# Mutating a minibinder against an AlpA family regulator

This site asks a binder to cover hydrophobic side chains while accommodating the charges and polar backbone that lie among them. The target is an AlpA family phage regulatory protein from Methylobacterium, and the surface in question mixes leucines, a valine and a cysteine with arginines and an aspartate, spread over helices, loops and strands.

Target sequence: MSRLAHLNPDLARRCVLGTKDAAAFIGLSVPTLRRMKDRNSIPAPIRLSERRLGWRIGDLSDWLDGRAEGLDWDAVLASRANSNNRNA

Starting binder, 71 residues: DFNYSKKELAEIMRILKGHSPDEIEQAENLAYLIAQEKDPEVKEFNRKLLAEVFGISEKDAEYLVRVVGEQ

A model of the two together, with the target as the first chain:
């Protein structure tokens, strides 16, 4: 039961991974993840404590989907906002 | 598959009273994932998420994680 496949998608997306597991989730090394974080080219982490960062799984998954479509993270965020604005 | 004692099962059902069988299964799945987490700060964050999503106390969420993780 160590895999996320047993959670429904809405719940899984809200869970957080630490830096090592986040890097593994998206197929990057930890140093590469940190460089991309510093350049704002991946989702911004959540600060779990003074010295610990975490990444929401839903953001990592959306980033991966965007990359497969040739979108950078800013483009992915804009796509989310347009979907929400249909009500406005 | 019930690895719980009778007392543990009763307490789990009390903690998750009002939730559907599907929601109870999801709470168990999340508790199991949290139990496997090695980083205590990631574990704490996700345990609080468990409490928030299922409308239970943090003490009860901690109980769920411990008992489910003892499989």
């Amino acid at each position: 039961m160590s895999r996320l496949a047993h959670l429904n998608p809405d719940l899984a997306r809200r869970c957080v991974l630490g830096t090592k597991d986040a890097a593994a989730f998206i197929g990057l090394s930890v140093p590469t993840l940190r460089r991309m974080k510093d350049r704002n080219s991946i989702p911004a982490p959540i600060r779990l404590s003074e010295r610990r960062l975490g990444w929401r799984i839903g953001d990592l998954s959306d980033w991966l989907d965007g990359r497969a479509e040739g979108l950078d993270w800013d483009a992915v965020l804009a796509s989310r906002a347009n979907s929400n604005n249909r009500n406005a | 598959d019930f690895n719980y004692s009778k007392k543990e099962l009763a307490e789990i059902m009390r903690i998750l009273k009002g939730h559907s069988p599907d929601e109870i299964e999801q709470a168990e799945n999340l508790a199991y994932l949290i139990a496997q987490e090695k980083d205590p700060e990631v574990k704490e964050f996700n345990r609080k998420l468990l409490a928030e999503v299922f409308g239970i106390s943090e003490k009860d969420a901690e109980y769920l994680v411990r008992v489910v993780g003892e499989q």

The structures and binding outcomes described here are all predictions, with no laboratory measurement behind them.

The binder initially uses helix 2 to meet the target between L4 and L11, and helix 3 to reach target L11, R14 to L17, and the strand residues L48, S49 and R52. Each design is made from the best design so far and compared with it.

## Design 1: L33→Y and V42→D

With L33→Y and V42→D, computed binding goes down sharply, and the starting design stays. Binder L33 in helix 2 originally touches target L4, and V42 in helix 3 touches target L17. The mutant cannot be placed reliably on the target. Putting a carboxylate against a leucine is a plausible cost, although the tyrosine may also contribute.

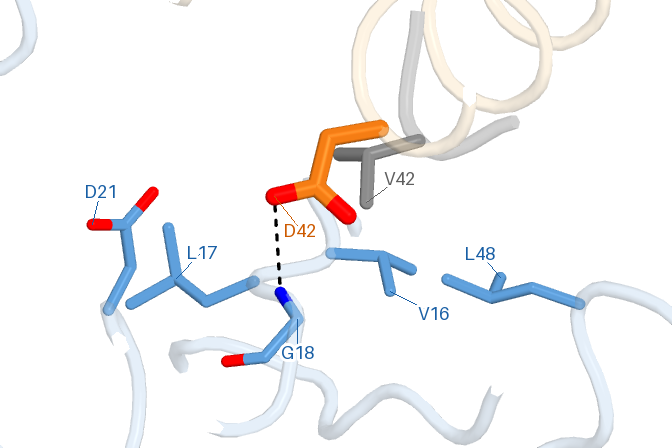
Binder V42→D, with the old side chain in gray, the new one in orange, and target residues including V16, L17 and D21 in blue. Dashes in these pictures mark polar contacts in a single prediction; only those that persist from model to model count as bonds in the text.

## Design 2: N29→F and L33→F

The pair N29→F and L33→F scores above the start, and both mutations are carried forward. In helix 2, position 29 gives up a hydrogen bond to the backbone of target H6, but its new ring lies against both H6 and L7. Binder F33 keeps the contact with target L4 and adds C15, while binder F45 loses target I46. Broader hydrophobic coverage probably outweighs these losses, though neither ring can be credited alone.

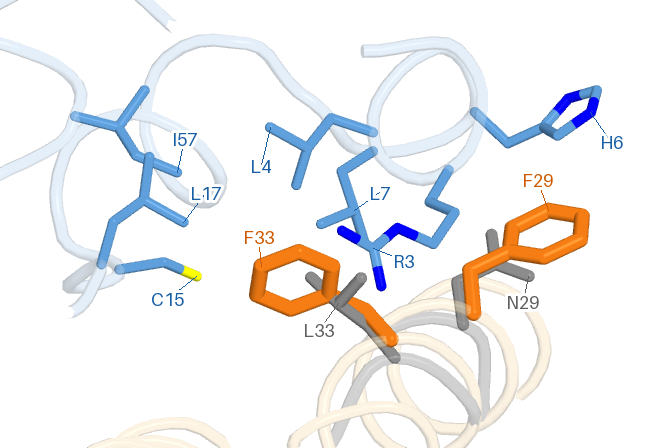
Binder N29→F and L33→F with target L4, H6, L7 and C15.

## Design 3: F33→V and N46→Y

The calculation strongly disfavors F33→V with N46→Y. In the best design so far, F33 covers target L4 and C15, while N46 in helix 3 touches target C15 and hydrogen bonds to the backbone of V16. No dependable complex emerges for the mutant. Valine may be too short to replace the ring, and tyrosine too large to replace the amide.

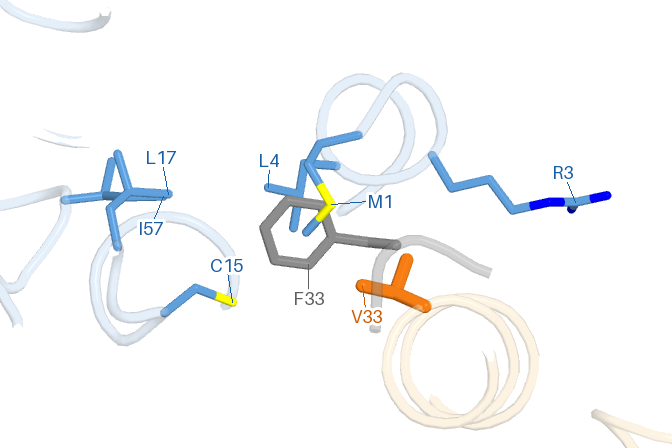
Binder F33→V near target R3, L4 and C15.

## Design 4: Q26→A and E37→Y

The modelled interaction gets much weaker with Q26→A and E37→Y. Binder Q26 in helix 2 hydrogen bonds to the backbone of target H6 and N8, whereas alanine only touches target L7. In the binder's loop, Y37 replaces a like-charge approach to target D21 with a hydrogen bond. That apparent gain probably cannot offset the missing glutamine and the contacts also lost by binder F33, V42 and N46.

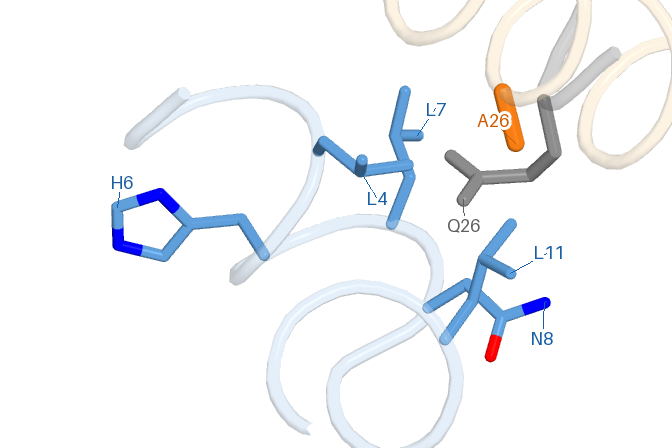
Binder Q26→A beside target H6, L7 and N8.

## Design 5: F29→L and E41→R

Computed binding goes down with F29→L and E41→R. Binder L29 retains target H6 and L7 and adds R3. In helix 3, E41 forms a hydrogen bond to target S49 and a salt bridge with R52; arginine touches both residues and L48 but makes neither bond. Facing target R52 with another positive charge seems the likelier cause.

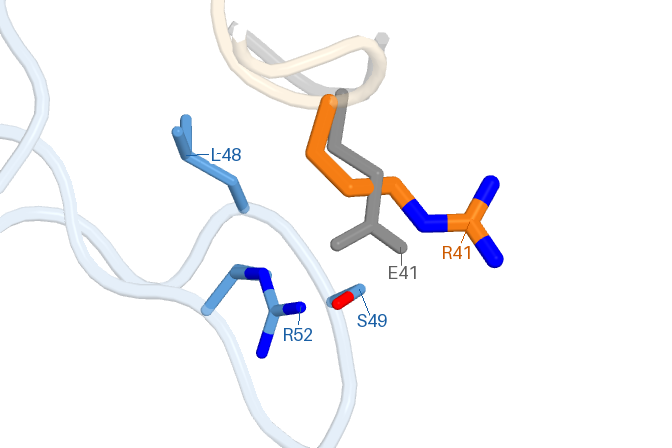
Binder E41→R with target L48, S49 and R52.

## Design 6: N46→Q and V53→A

Together, N46→Q and V53→A score far below the best design so far. These helix 3 positions previously hold the backbone of target V16 and the side chain of target L11, respectively, and the mutant's placement is uncertain. Glutamine keeps the amide, but its extra methylene may spoil the hydrogen bond geometry, while alanine offers the leucine less surface.

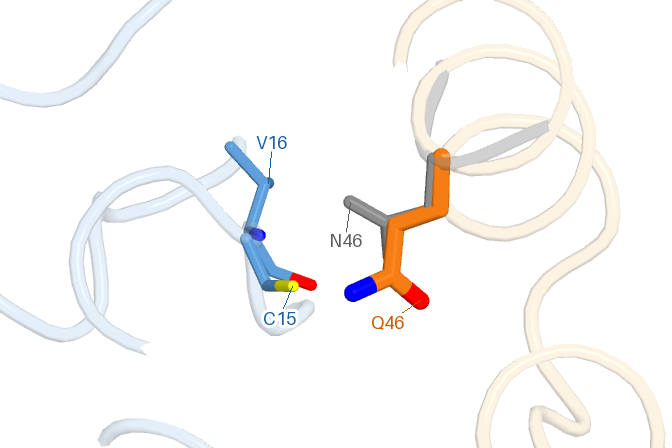
Binder N46→Q, overlaid on the earlier design's pose, beside target C15 and V16.

## Design 7: F45→V and N46→L

F45→V with N46→L makes the modelled interaction far weaker. Before the change, binder F45 in helix 3 rests against target V16 and L48, next to the backbone hydrogen bond made by binder N46. Afterwards there is no trustworthy arrangement to inspect. Leucine is about the size of asparagine but its side chain cannot hydrogen bond, which may matter here.

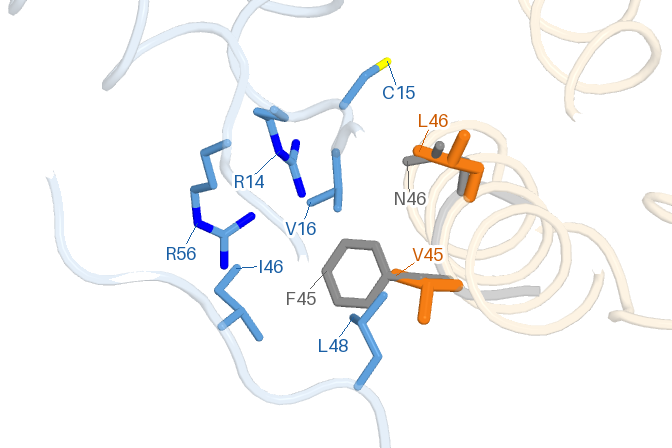
Binder F45→V and N46→L, laid onto the earlier pose, with target C15, V16 and L48.

## Design 8: F29→I and E41→D

Computed binding is essentially unchanged by F29→I and E41→D, and neither is kept. Binder I29 touches target H6 and L7 just as the ring does. Binder D41 loses the salt bridge but still contacts target R52 and hydrogen bonds to S49. Both positions seem to tolerate a smaller side chain of similar chemistry, although opposing effects could be cancelling.

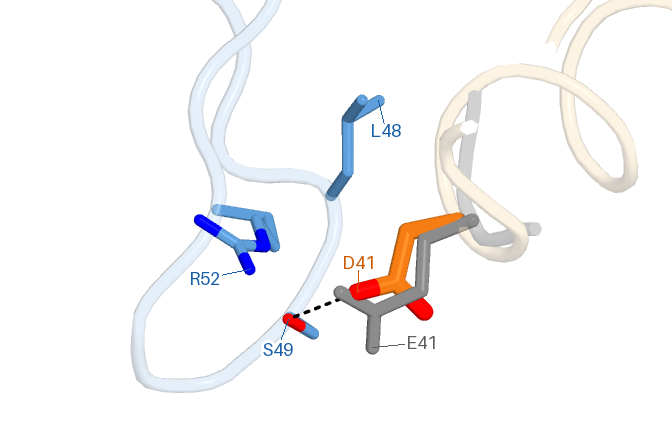
Binder E41→D facing target L48, S49 and R52.

## Design 9: L30→F and N46→R

L30→F and N46→R are heavily disfavored by the calculation. Binder L30 in helix 2 normally sits against target L7 and L11, and binder N46 meets target C15 and V16. The mutant finds no convincing position. Both replacements are bulkier, so crowding is a possible explanation, along with loss of the asparagine's hydrogen bond.

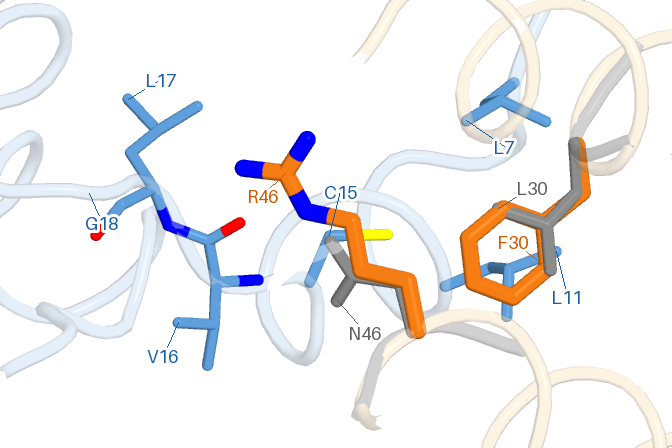
Binder L30→F and N46→R, superimposed on the earlier pose, with target L7, L11, C15 and V16.

## Design 10: D39→I and F45→A

With D39→I and F45→A, computed binding goes up, and both join F29 and F33 in the best design so far. In the binder's loop, position 39 exchanges a salt bridge with target R52 for nonpolar contact with that residue. Binder A45 keeps target V16 but lets go of L48. Nearby, binder E41 gains contact with target S49, and binder N46 loses target C15.

The contacts do not readily explain the gain. An exposed salt bridge can be worth little, and binder E41 still pairs with target R52, but either mutation could be responsible.

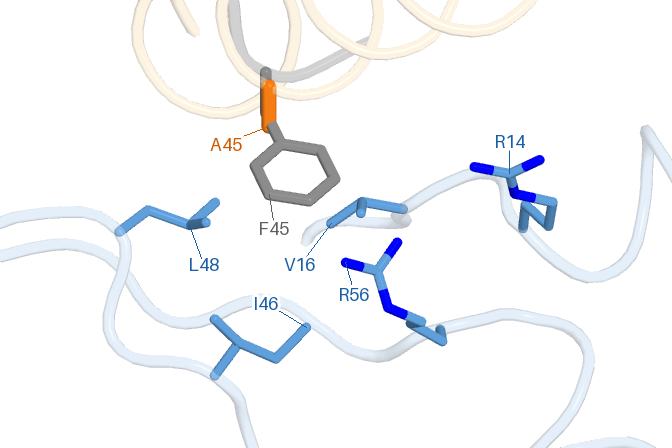
Binder F45→A near target V16, I46 and L48.

## Design 11: Q26→T and V53→E

The design carrying Q26→T and V53→E scores far below design 10. Threonine only grazes target L7 and L11, losing the hydrogen bonds to the H6 and N8 backbone. Binder E53 keeps target L11 and gains a salt bridge with R14, but binder F54 leaves that leucine. As in design 4, a new polar contact appears unable to make up for shortening the glutamine.

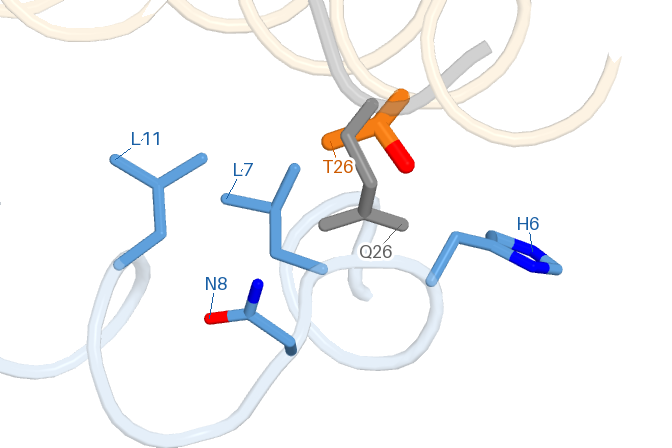
Binder Q26→T with target H6, L7, N8 and L11.

## Design 12: L30→Y and F54→L

Computed binding goes down steeply with L30→Y and F54→L. Binder Y30 retains target L7 and L11 and adds C15. However, position 54 in helix 3 loses target L11 and has no consistent partner, and binder A45 loses target V16. Leucine may lack the ring's reach, or the larger tyrosine may shift how helix 3 sits.

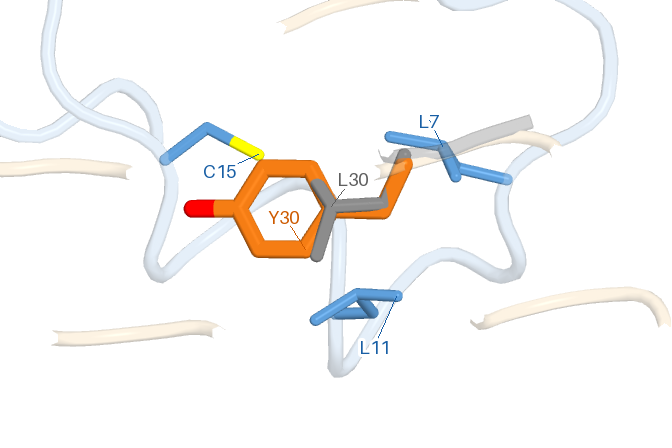
Binder L30→Y among target L7, L11 and C15.

## Design 13: Q26→L and E52→W

Q26→L and E52→W leave the modelled interaction much weaker. They remove the amide that bonds to the backbone of target H6 and N8, and the helix 3 carboxylate that pairs with target R14. The resulting complex is too uncertain to read, but neither hydrophobic replacement would be expected to reproduce those interactions.

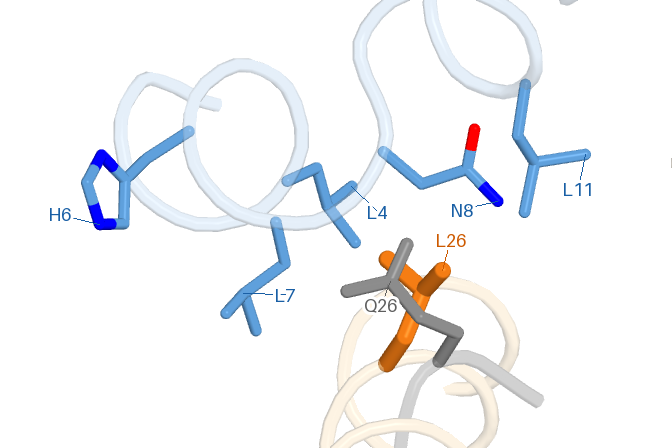
Binder Q26→L next to target H6, L7 and N8.

## Design 14: Y32→D and N46→Y

The calculation disfavors Y32→D with N46→Y by a wide margin. Binder Y32 in helix 2 has no lasting target contact, whereas N46 bonds to the backbone of target V16. As in design 3, the Y46 variant has no reliable placement. This points toward position 46, although aspartate could also destabilize helix 2.

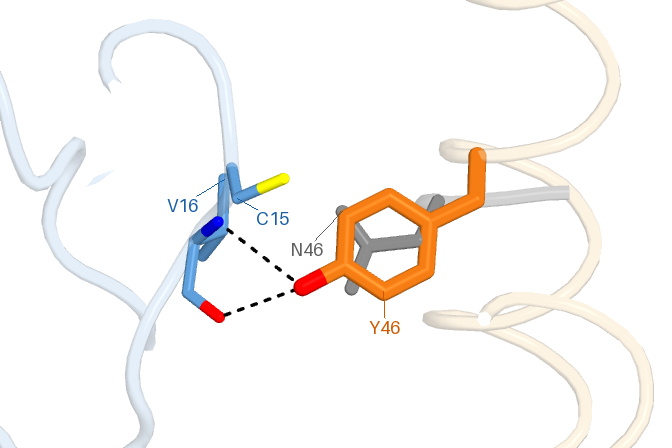
Binder N46→Y beside target C15 and V16.

## Design 15: E41→Q and L49→K

E41→Q and L49→K send computed binding far down. Binder L49 in helix 3 previously lies against target R14 and C15, and binder E41 pairs with target R52. The mutant's contacts cannot be assigned with confidence. Lysine would bring a positive charge near target R14 and glutamine cannot form the salt bridge, so both may hurt.

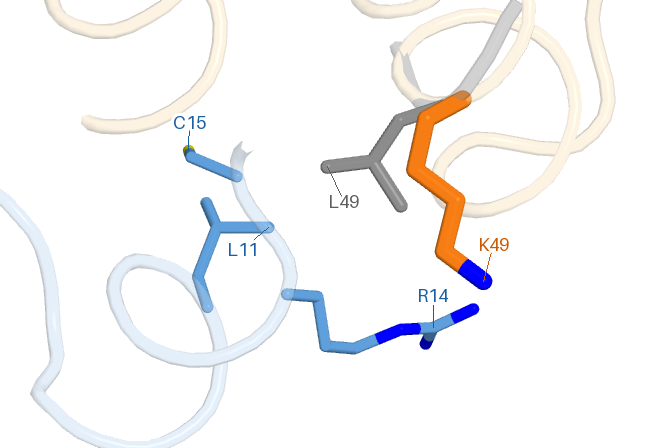
Binder L49→K, overlaid on the earlier pose, with target L11, R14 and C15.

## Design 16: F29→H and L49→S

The modelled interaction gets weaker with F29→H and L49→S. Histidine keeps target H6 but loses L7, while serine loses target C15 and only brushes R14. Binder F33 and V53 pick up target R3 and R14, respectively, and binder A45 loses target V16. Reduced hydrophobic coverage by the two polar replacements is a reasonable explanation.

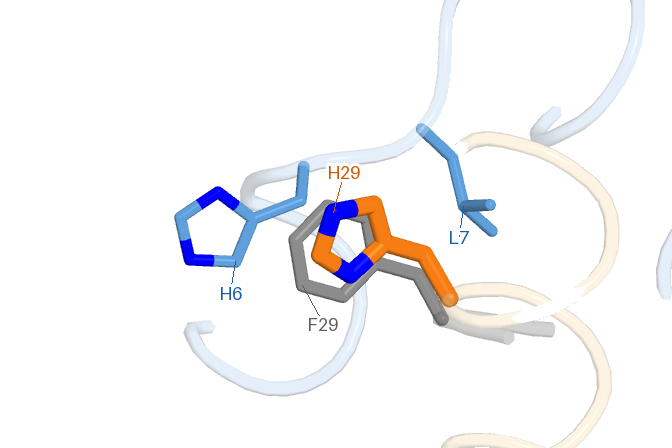
Binder F29→H against target H6 and L7.

## Design 17: N46→R and L49→A

Combining N46→R with L49→A scores far below the best design so far. No well-defined complex is predicted. The long arginine probably cannot reproduce the asparagine's bond to the target V16 backbone, and alanine would cover less of target R14 and C15 than leucine does.

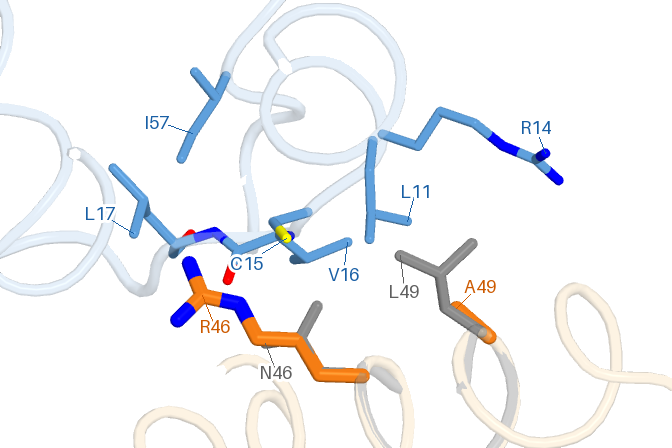
Binder N46→R and L49→A, placed on the earlier pose, with target R14, C15 and V16.

## Design 18: F33→L and E41→Y

F33→L with E41→Y is strongly disfavored by the calculation. Binder position 33 moves from target L4 and C15 to R3 and L7. Tyrosine touches target L48 and R52 but lacks the glutamate's hydrogen bond and salt bridge, and binder I39, V42 and A45 lose contacts too, although A45 gains target L48. The missing charge and the rearranged packing probably share the cost.

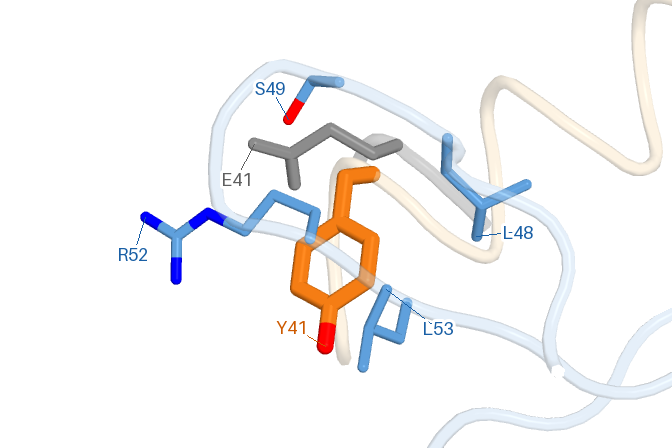
Binder E41→Y with target L48, S49 and R52.

## The resulting binder: N29→F, L33→F, D39→I and F45→A

Design 10 is the overall best. It scores far above the start, and its interface is predicted with confidence.

Final sequence: DFNYSKKELAEIMRILKGHSPDEIEQAEFLAYFIAQEKIPEVKEANRKLLAEVFGISEKDAEYLVRVVGEQ

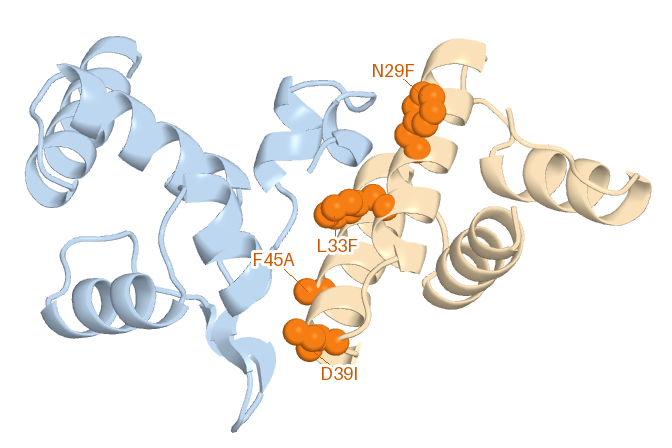
The whole final complex, with the target in pale blue, the binder in pale orange, and side chains that differ from the start as orange spheres.

## What this target wants from a binder

The predictions favor a hydrophobic face with amides that hydrogen bond to the target's loop backbone: binder Q26 to target H6 and N8, and binder N46 to target V16. Every design replacing either scores far lower, though always alongside a second mutation.

Around these amides, the favored binder has F29, L30 and F33 covering target L4, H6, L7, L11 and C15. On helix 3, V42 meets target L17 and L48, L49 meets target R14 and C15, and V53 and F54 share target L11. Isoleucine appears acceptable at binder position 29, and a small A45 is favored in combination with I39. Binder E41 and E52 supply negative charges for target R52 and R14, with aspartate apparently tolerated at 41.

The paired mutations suggest avoiding polar or charged side chains at binder positions 42 and 49, aromatic rings at 30, and loss of the acid at 41. Above all, the predictions argue against giving up the backbone hydrogen bonds in exchange for new side-chain contacts elsewhere.